# A nanobody against a Bacteroidales OmpA family protein

Target, an OmpA family protein from Bacteroidales (possibly a single domain): MFYSDNFSFKGNFSKTEPYLKDVPLLPIKVGETIVLKNIFYDFNSYQLKSESKIELNRLVGFLVQYPSVKIEISGHTDNVGSEEYNLSLSENRAKEVANYLINSGISAERLTSKGYGFTKPVSGNETEEDRSQNRRTEITIISK

Starting nanobody, numbered sequentially along the chain: EVQLVESGGGLVQAGGSLRLSCVASGIGANLDFMAWYRQPPGNERDWVATILDDRTLYADSVKGRFTVSRDNAKNTLYLQMNSLEPEDTATYYCWDYDRIIWGQGTLVTVSS

Here is the predicted structure of the unmutated complex.
Amino acid sequence: MFYSDNFSFKGNFSKTEPYLKDVPLLPIKVGETIVLKNIFYDFNSYQLKSESKIELNRLVGFLVQYPSVKIEISGHTDNVGSEEYNLSLSENRAKEVANYLINSGISAERLTSKGYGFTKPVSGNETEEDRSQNRRTEITIISK
Amino acid sequence: EVQLVESGGGLVQAGGSLRLSCVASGIGANLDFMAWYRQPPGNERDWVATILDDRTLYADSVKGRFTVSRDNAKNTLYLQMNSLEPEDTATYYCWDYDRIIWGQGTLVTVSS
Repeated sequence: MFYSDNFSFKGNFSKTEPYLKDVPLLPIKVGETIVLKNIFYDFNSYQLKSESKIELNRLVGFLVQYPSVKIEISGHTDNVGSEEYNLSLSENRAKEVANYLINSGISAERLTSKGYGFTKPVSGNETEEDRSQNRRTEITIISK
Repeated sequence: EVQLVESGGGLVQAGGSLRLSCVASGIGANLDFMAWYRQPPGNERDWVATILDDRTLYADSVKGRFTVSRDNAKNTLYLQMNSLEPEDTATYYCWDYDRIIWGQGTLVTVSS
């Protein structure tokens, strides 16, 4: 993992521990993108692993605290496999995150899910370390 | 460190009632932002109810039958469950949104 180990509603702080109790104190900025850490799927699947749900519950908490906020959930893959396969996989993974939030009490109209496949890398794709950085889920604040 | 311990689960007949408790202990414990989840046998953990300050939210499947509440003097979160159905059979967990911790769970079995 090339990002900090934990999701933080205060934005991406250094590689230190998250600041859980102070999340509501940070300004919410439209257009800000947050990478969700520790979102895990089964191999070749869009089914969320149970350990990913702790991170998603932090996001639920944020969305409950700020009921007018709308987000895009963006799925991304590394470059292994066809473009068509990775677009579908990333879109379904983003939809599973959205479904989790809906099933946790968040209104569906607040959520947009989109898969980008490997079209928006944040690192090279030549090493497993680089590919791991590209296998990610992002949250973008659309409105508040 | 804060700990959450659920209790009050058990075997109950359909139509019956139970009240679950979740006791928060440790330095910094409070119940400002809490939820109940449940995990039916062989299934994923599902959201049941949330309390944030004076706001309460419920899953559609439990509205009108379940009530979340708390007693801050006892650091205890409650889930009053009425008109229980076999589909309510699950292990029930409390969740603390501020501290990002689960309790250990308490099993509720509703017989038909």

All structures and binding effects described here are computational predictions, not measurements.

1. Tyr97→Val, in the binder's CDR3, ranks far worse than the parent sequence. The tyrosine lies against Val60 and Gly61 on a target helix, and with valine the binder cannot be placed reliably. Glycine leaves a helix surface exposed, and a broad ring probably covers it better than a short, branched side chain.

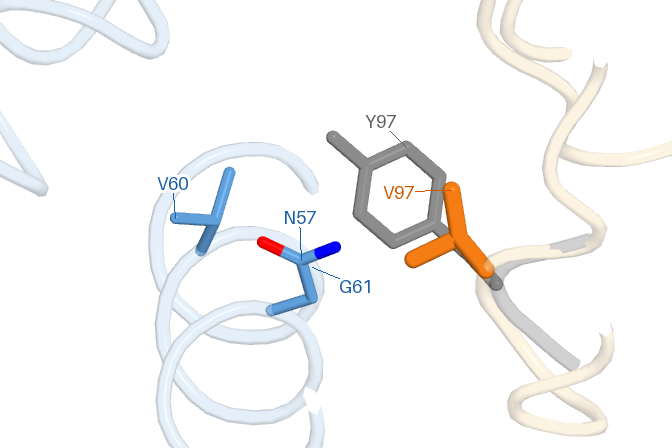
Tyr97→Val near target Asn57, Val60 and Gly61, with the old side chain gray, the new one orange and target residues blue. The close-ups each come from a single predicted structure, whose polar contacts are dashed; only those that persist from model to model count as bonds in the text.

2. Arg99→Gly leaves predicted binding essentially unchanged. Neither residue at this CDR3 position keeps a contact with the target, so the charge seems dispensable. Binder Tyr37 gains a hydrogen bond to target Ser104, without evident benefit, and the parent sequence stays.

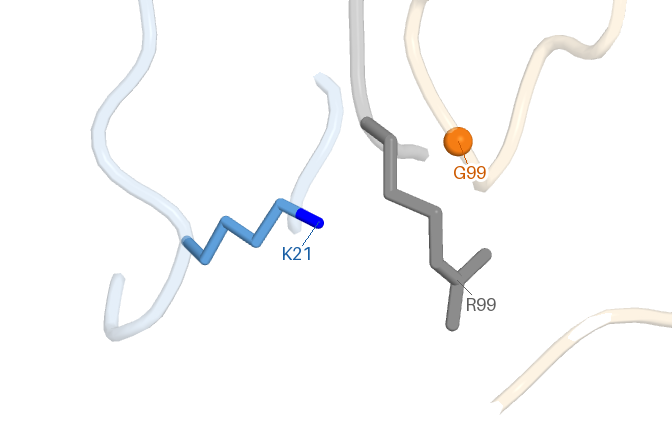
Arg99→Gly, with target Lys21.

3. Leu52→Trp, in CDR2, is favored by the calculation. Leucine meets only target Gln65, whereas the indole spans Val64 and Gln65, plausibly burying more nonpolar surface. The pose shifts: binder Phe33 moves from Val64 to Val60, and Tyr37 hydrogen-bonds to the target's Asn103 backbone. Binder Arg55 trades its backbone bond at Val64 for packing there, and Glu44 loses its salt bridge to target Lys53. This design becomes the parent sequence.

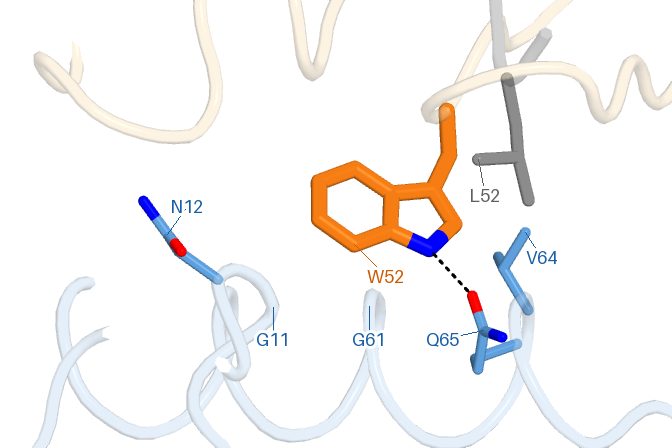
Leu52→Trp, with target Gly61, Val64 and Gln65.

4. Trp95→Phe + Tyr97→His + Ile100→Thr greatly reduces predicted binding, and no dependable pose emerges. In the parent sequence, Trp95 grazes target Asn57 and Tyr100, while Ile100 rests against Lys53 and Ile54. Tyr97 now lies against target Asn57, Val60 and Ser104, with hydrogen bonds to Asn57 and the Ser104 backbone. All three CDR3 swaps remove nonpolar bulk, but this design cannot separate their effects.

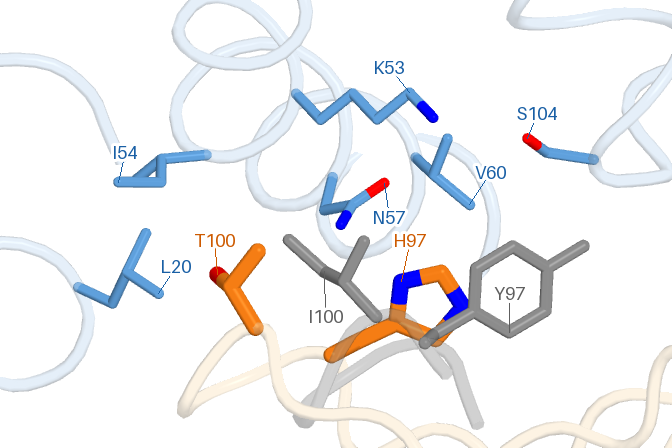
Tyr97→His and Ile100→Thr, with target Lys53, Ile54, Asn57, Val60 and Ser104.

5. Trp52→Asn is far inferior by the score. The small amide only brushes target Val64, where the indole covered both Val64 and Gln65. The binder shifts and regains the salt bridge from its Glu44 to target Lys53, but its Arg55 leaves Val64 and its Tyr37 exchanges Asn103 for Asn57. Nonpolar cover at this end of the helix appears to be worth more than that ion pair.

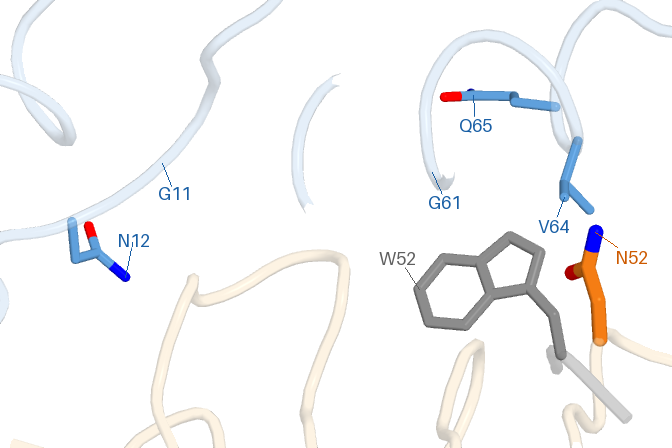
Trp52→Asn, with target Gly61, Val64 and Gln65.

6. The calculation strongly disfavors Trp52→Thr + Arg55→Asn + Leu57→Phe, and cannot settle on a pose. All three original CDR2 residues touch target Val64, and Arg55 also hydrogen-bonds to the Gln65 backbone. Another small polar residue at 52 is a likely liability, although the other swaps may contribute.

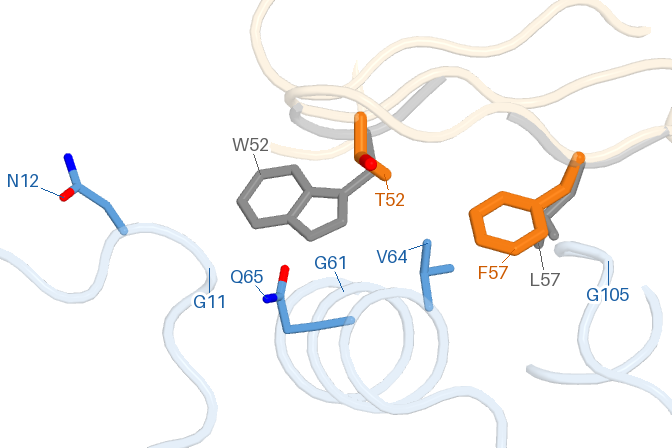
Trp52→Thr and Leu57→Phe, with target Gly61, Val64, Gln65 and Gly105.

7. Trp95→Phe on its own ranks much worse, leaving the binding mode uncertain, so this swap could by itself account for design 4. The tryptophan's faint contacts with target Asn57 and Tyr100 do not explain so large an effect. Its size or its ring NH may support the binding surface indirectly.

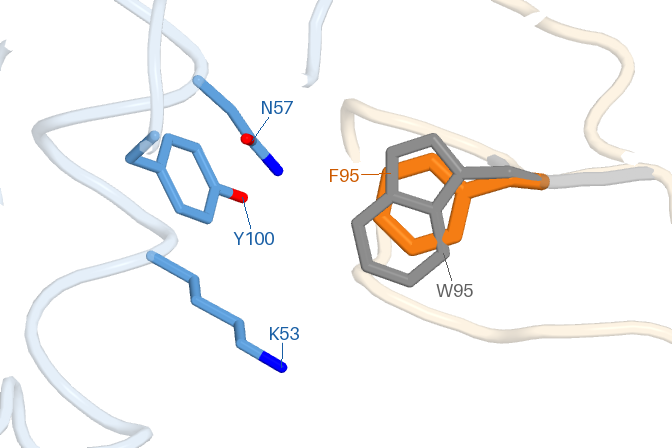
Trp95→Phe, with target Lys53, Asn57 and Tyr100.

8. With Phe33→Ala + Arg55→Trp + Trp95→Tyr, predicted binding is about the same. In CDR1, alanine gives up the ring's contacts with target Val60 and Gly61, but the pose shifts and binder Trp52 reaches Val60. Trp55 lies against target Val64 and Gln65, without arginine's hydrogen bond. Tyr95 hydrogen-bonds to target Asn57, which a phenylalanine side chain cannot do. Gains and losses may cancel, and the swaps are not kept.

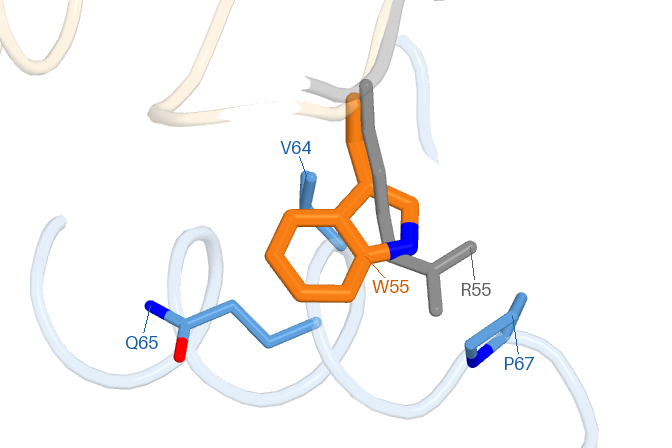
Arg55→Trp, with target Val64, Gln65 and Pro67.

9. Leu57→Tyr + Tyr97→Leu + Ile100→Val is strongly disfavored by the calculation, with no trustworthy placement. The swaps alter the residues facing target Val64, the Asn57–Val60–Ser104 patch, and Lys53 and Ile54, respectively. Losing the ring at 97 echoes design 1, suggesting that hydrophobicity alone is not enough there, though that swap is not isolated.

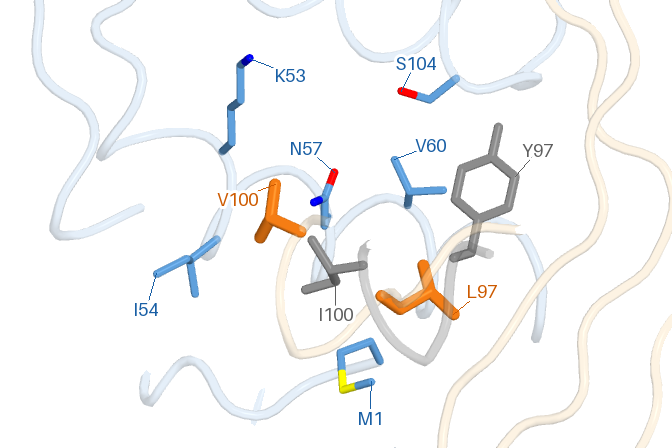
Tyr97→Leu and Ile100→Val, with target Lys53, Ile54, Asn57, Val60 and Ser104.

10. Predicted binding falls sharply with Phe33→Tyr + Tyr97→Lys + Ile100→Val, and the complex is poorly defined. Phe33 and Tyr97 both cover target Val60 in the parent sequence. Bringing a hydroxyl and a flexible, charged chain to that nonpolar spot could be costly, but neither can be singled out.

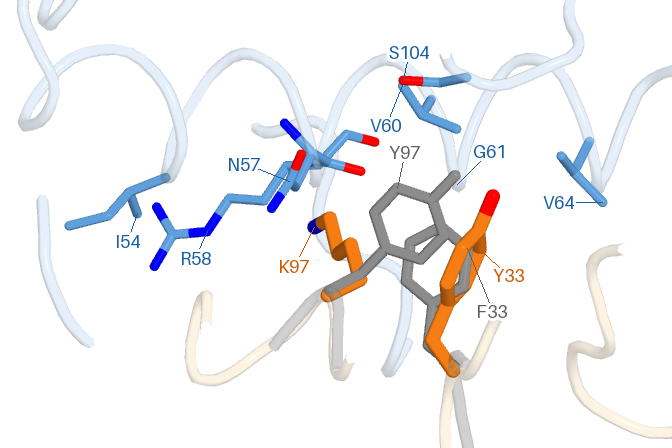
Phe33→Tyr and Tyr97→Lys, with target Asn57, Val60, Gly61 and Ser104.

11. Phe33→Leu + Thr50→Tyr + Tyr97→Asn ranks far below the parent sequence. In CDR2, Thr50 only skimmed target Ser104, whereas Tyr50 bonds to its backbone and covers Val60 and Val64. However, the pose shifts, Leu33 slides to target Gly61 and Gln65, and Asn97 makes only glancing contacts. Binder Tyr37 and Arg55 also lose their bonds to the target backbone. The new ring at 50 apparently cannot offset these losses.

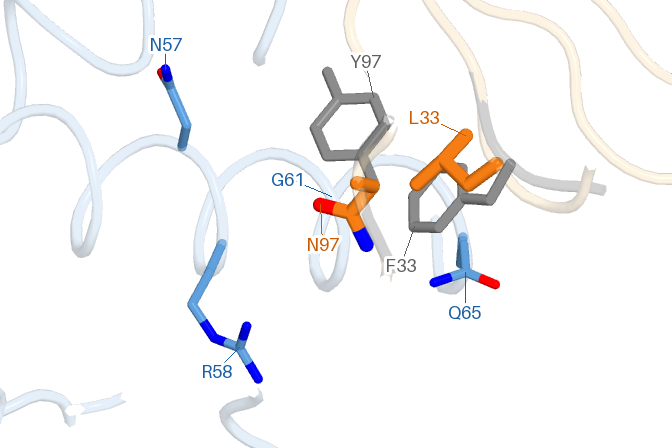
Phe33→Leu and Tyr97→Asn, with target Asn57, Arg58, Gly61 and Gln65.

12. Arg55→Ile + Thr56→Val + Tyr97→Phe improves predicted binding. Phe97 keeps the packing against target Asn57, Val60 and Ser104, and its own backbone still bonds to Asn57. The tyrosine's bond to the Ser104 backbone goes, but binder Thr50 now makes one, and framework Trp47 gains contact with target Asn103. Ile55 offers target Val64 a nonpolar partner while giving up Gln65, and position 56 stays off the interface. No single swap can take the credit, but the ring at 97 seems to matter more than its hydroxyl. All three pass into the parent sequence.

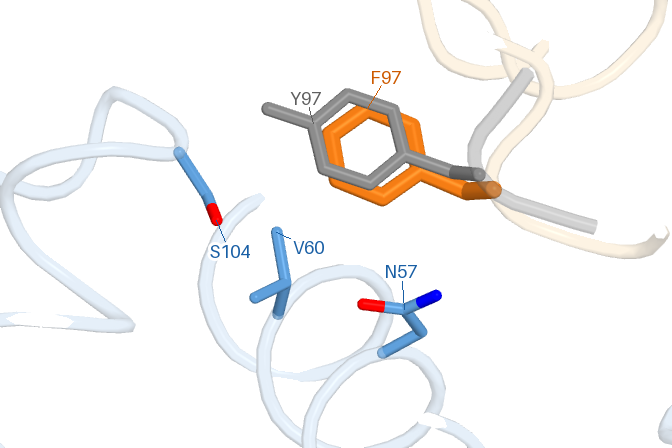
Tyr97→Phe, with target Asn57, Val60 and Ser104.

13. By the score, Trp52→Asn + Phe97→Gly + Ile100→Tyr is greatly inferior, and its pose is unresolved. It strips away the rings over target Val64 and Gln65 and over Asn57, Val60 and Ser104, both costly losses in earlier designs. That leaves little to learn about tyrosine beside target Lys53 and Ile54.

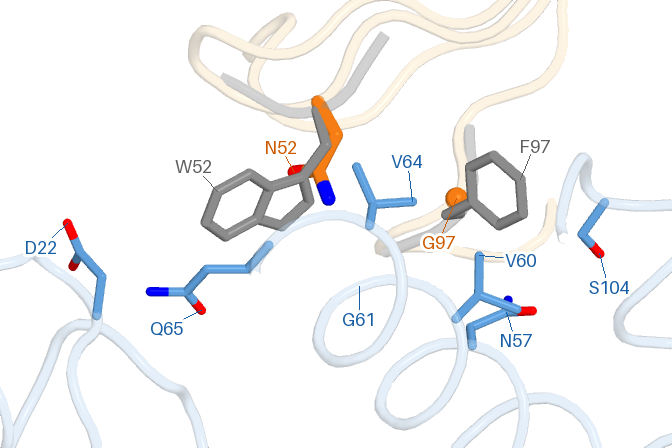
Trp52→Asn and Phe97→Gly, with target Asn57, Val60, Val64, Gln65 and Ser104.

14. Trp52→Leu + Ile55→Lys + Arg99→Asn ranks about level with the parent sequence, which is retained. Leu52 covers target Gly61 and Val64 in place of Val64 and Gln65. Lys55 keeps the Val64 contact and adds a hydrogen bond to the Gln65 backbone, while position 99 remains uninvolved. Tryptophan's advantage at 52 therefore seems to depend on the surrounding residues.

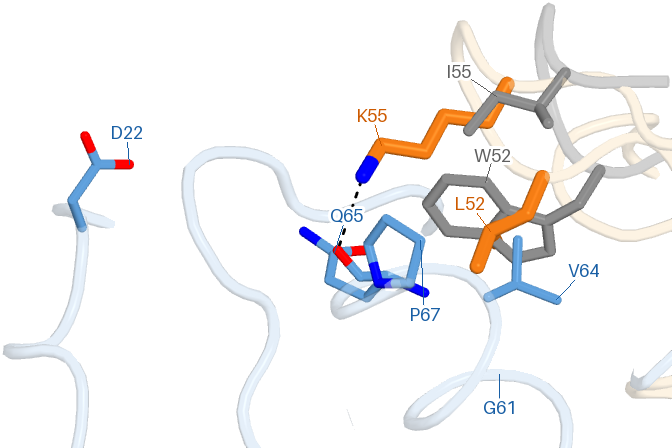
Trp52→Leu and Ile55→Lys, with target Gly61, Val64, Gln65 and Pro67.

15. Ile100→Val makes no real difference to predicted binding and is not adopted. One carbon shorter, valine still touches target Lys53 but lets go of Ile54. That contact looks peripheral, and the swap is probably not what set back designs 9 and 10.

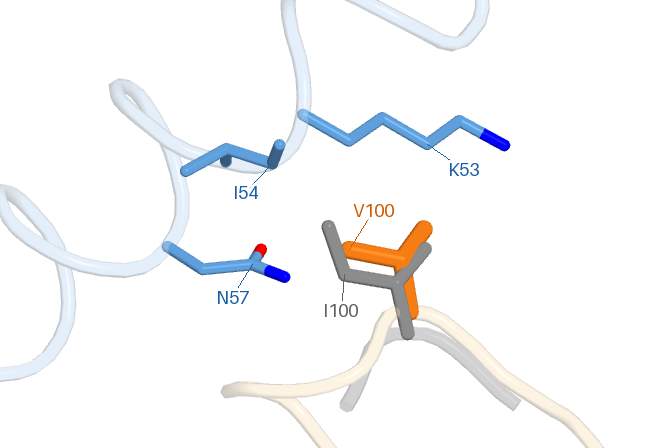
Ile100→Val, with target Lys53, Ile54 and Asn57.

16. Asn30→Ser is neither favored nor disfavored by the calculation. Neither small polar residue engages the target from this CDR1 position, and the parent sequence stands.

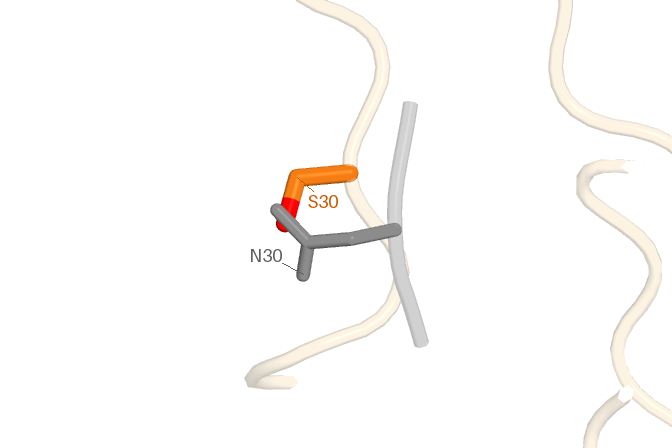
Asn30→Ser, with no target residue close enough to draw.

The best overall is design 12, carrying Leu52→Trp + Arg55→Ile + Thr56→Val + Tyr97→Phe. It ranks far better than the starting nanobody, and its interface is predicted with confidence.

Final sequence: EVQLVESGGGLVQAGGSLRLSCVASGIGANLDFMAWYRQPPGNERDWVATIWDDIVLYADSVKGRFTVSRDNAKNTLYLQMNSLEPEDTATYYCWDFDRIIWGQGTLVTVSS

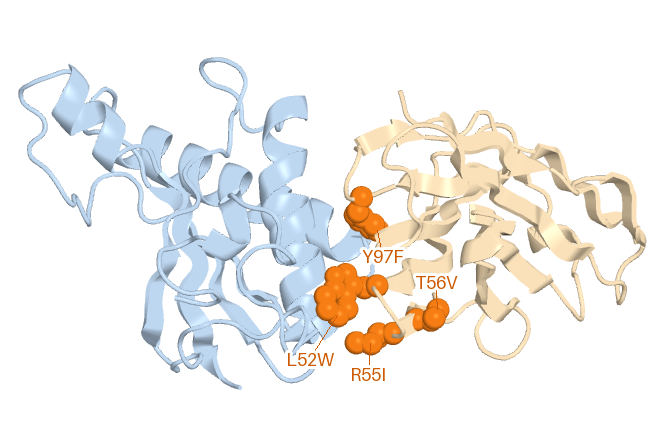
The final complex, with the target pale blue, the binder pale orange and side chains that differ from the start as orange spheres.

For this target, the predictions favor nonpolar cover along the helix from Lys53 to Gln65. Binder position 97 wants a phenylalanine or tyrosine ring against target Asn57, Val60 and Ser104. Position 52 wants a large hydrophobe over target Val64, with tryptophan preferred and leucine workable in one combination. Position 55 accepts varied side chains that reach Val64, and isoleucine or valine at 100 serves beside target Lys53. Binder Phe33 covers Val60 and Gly61, though other swaps can make up for its loss. Binder Tyr37, Trp47 and Thr50 hold the target's Asn103–Gly105 stretch through packing and hydrogen bonds to its backbone.

The predictions argue against non-aromatic residues at binder position 97, small polar ones at 52, and phenylalanine at 95, where tryptophan or possibly tyrosine suits better. They show little gain from the swaps tried at 30 and 99, and no need for a salt bridge to target Lys53.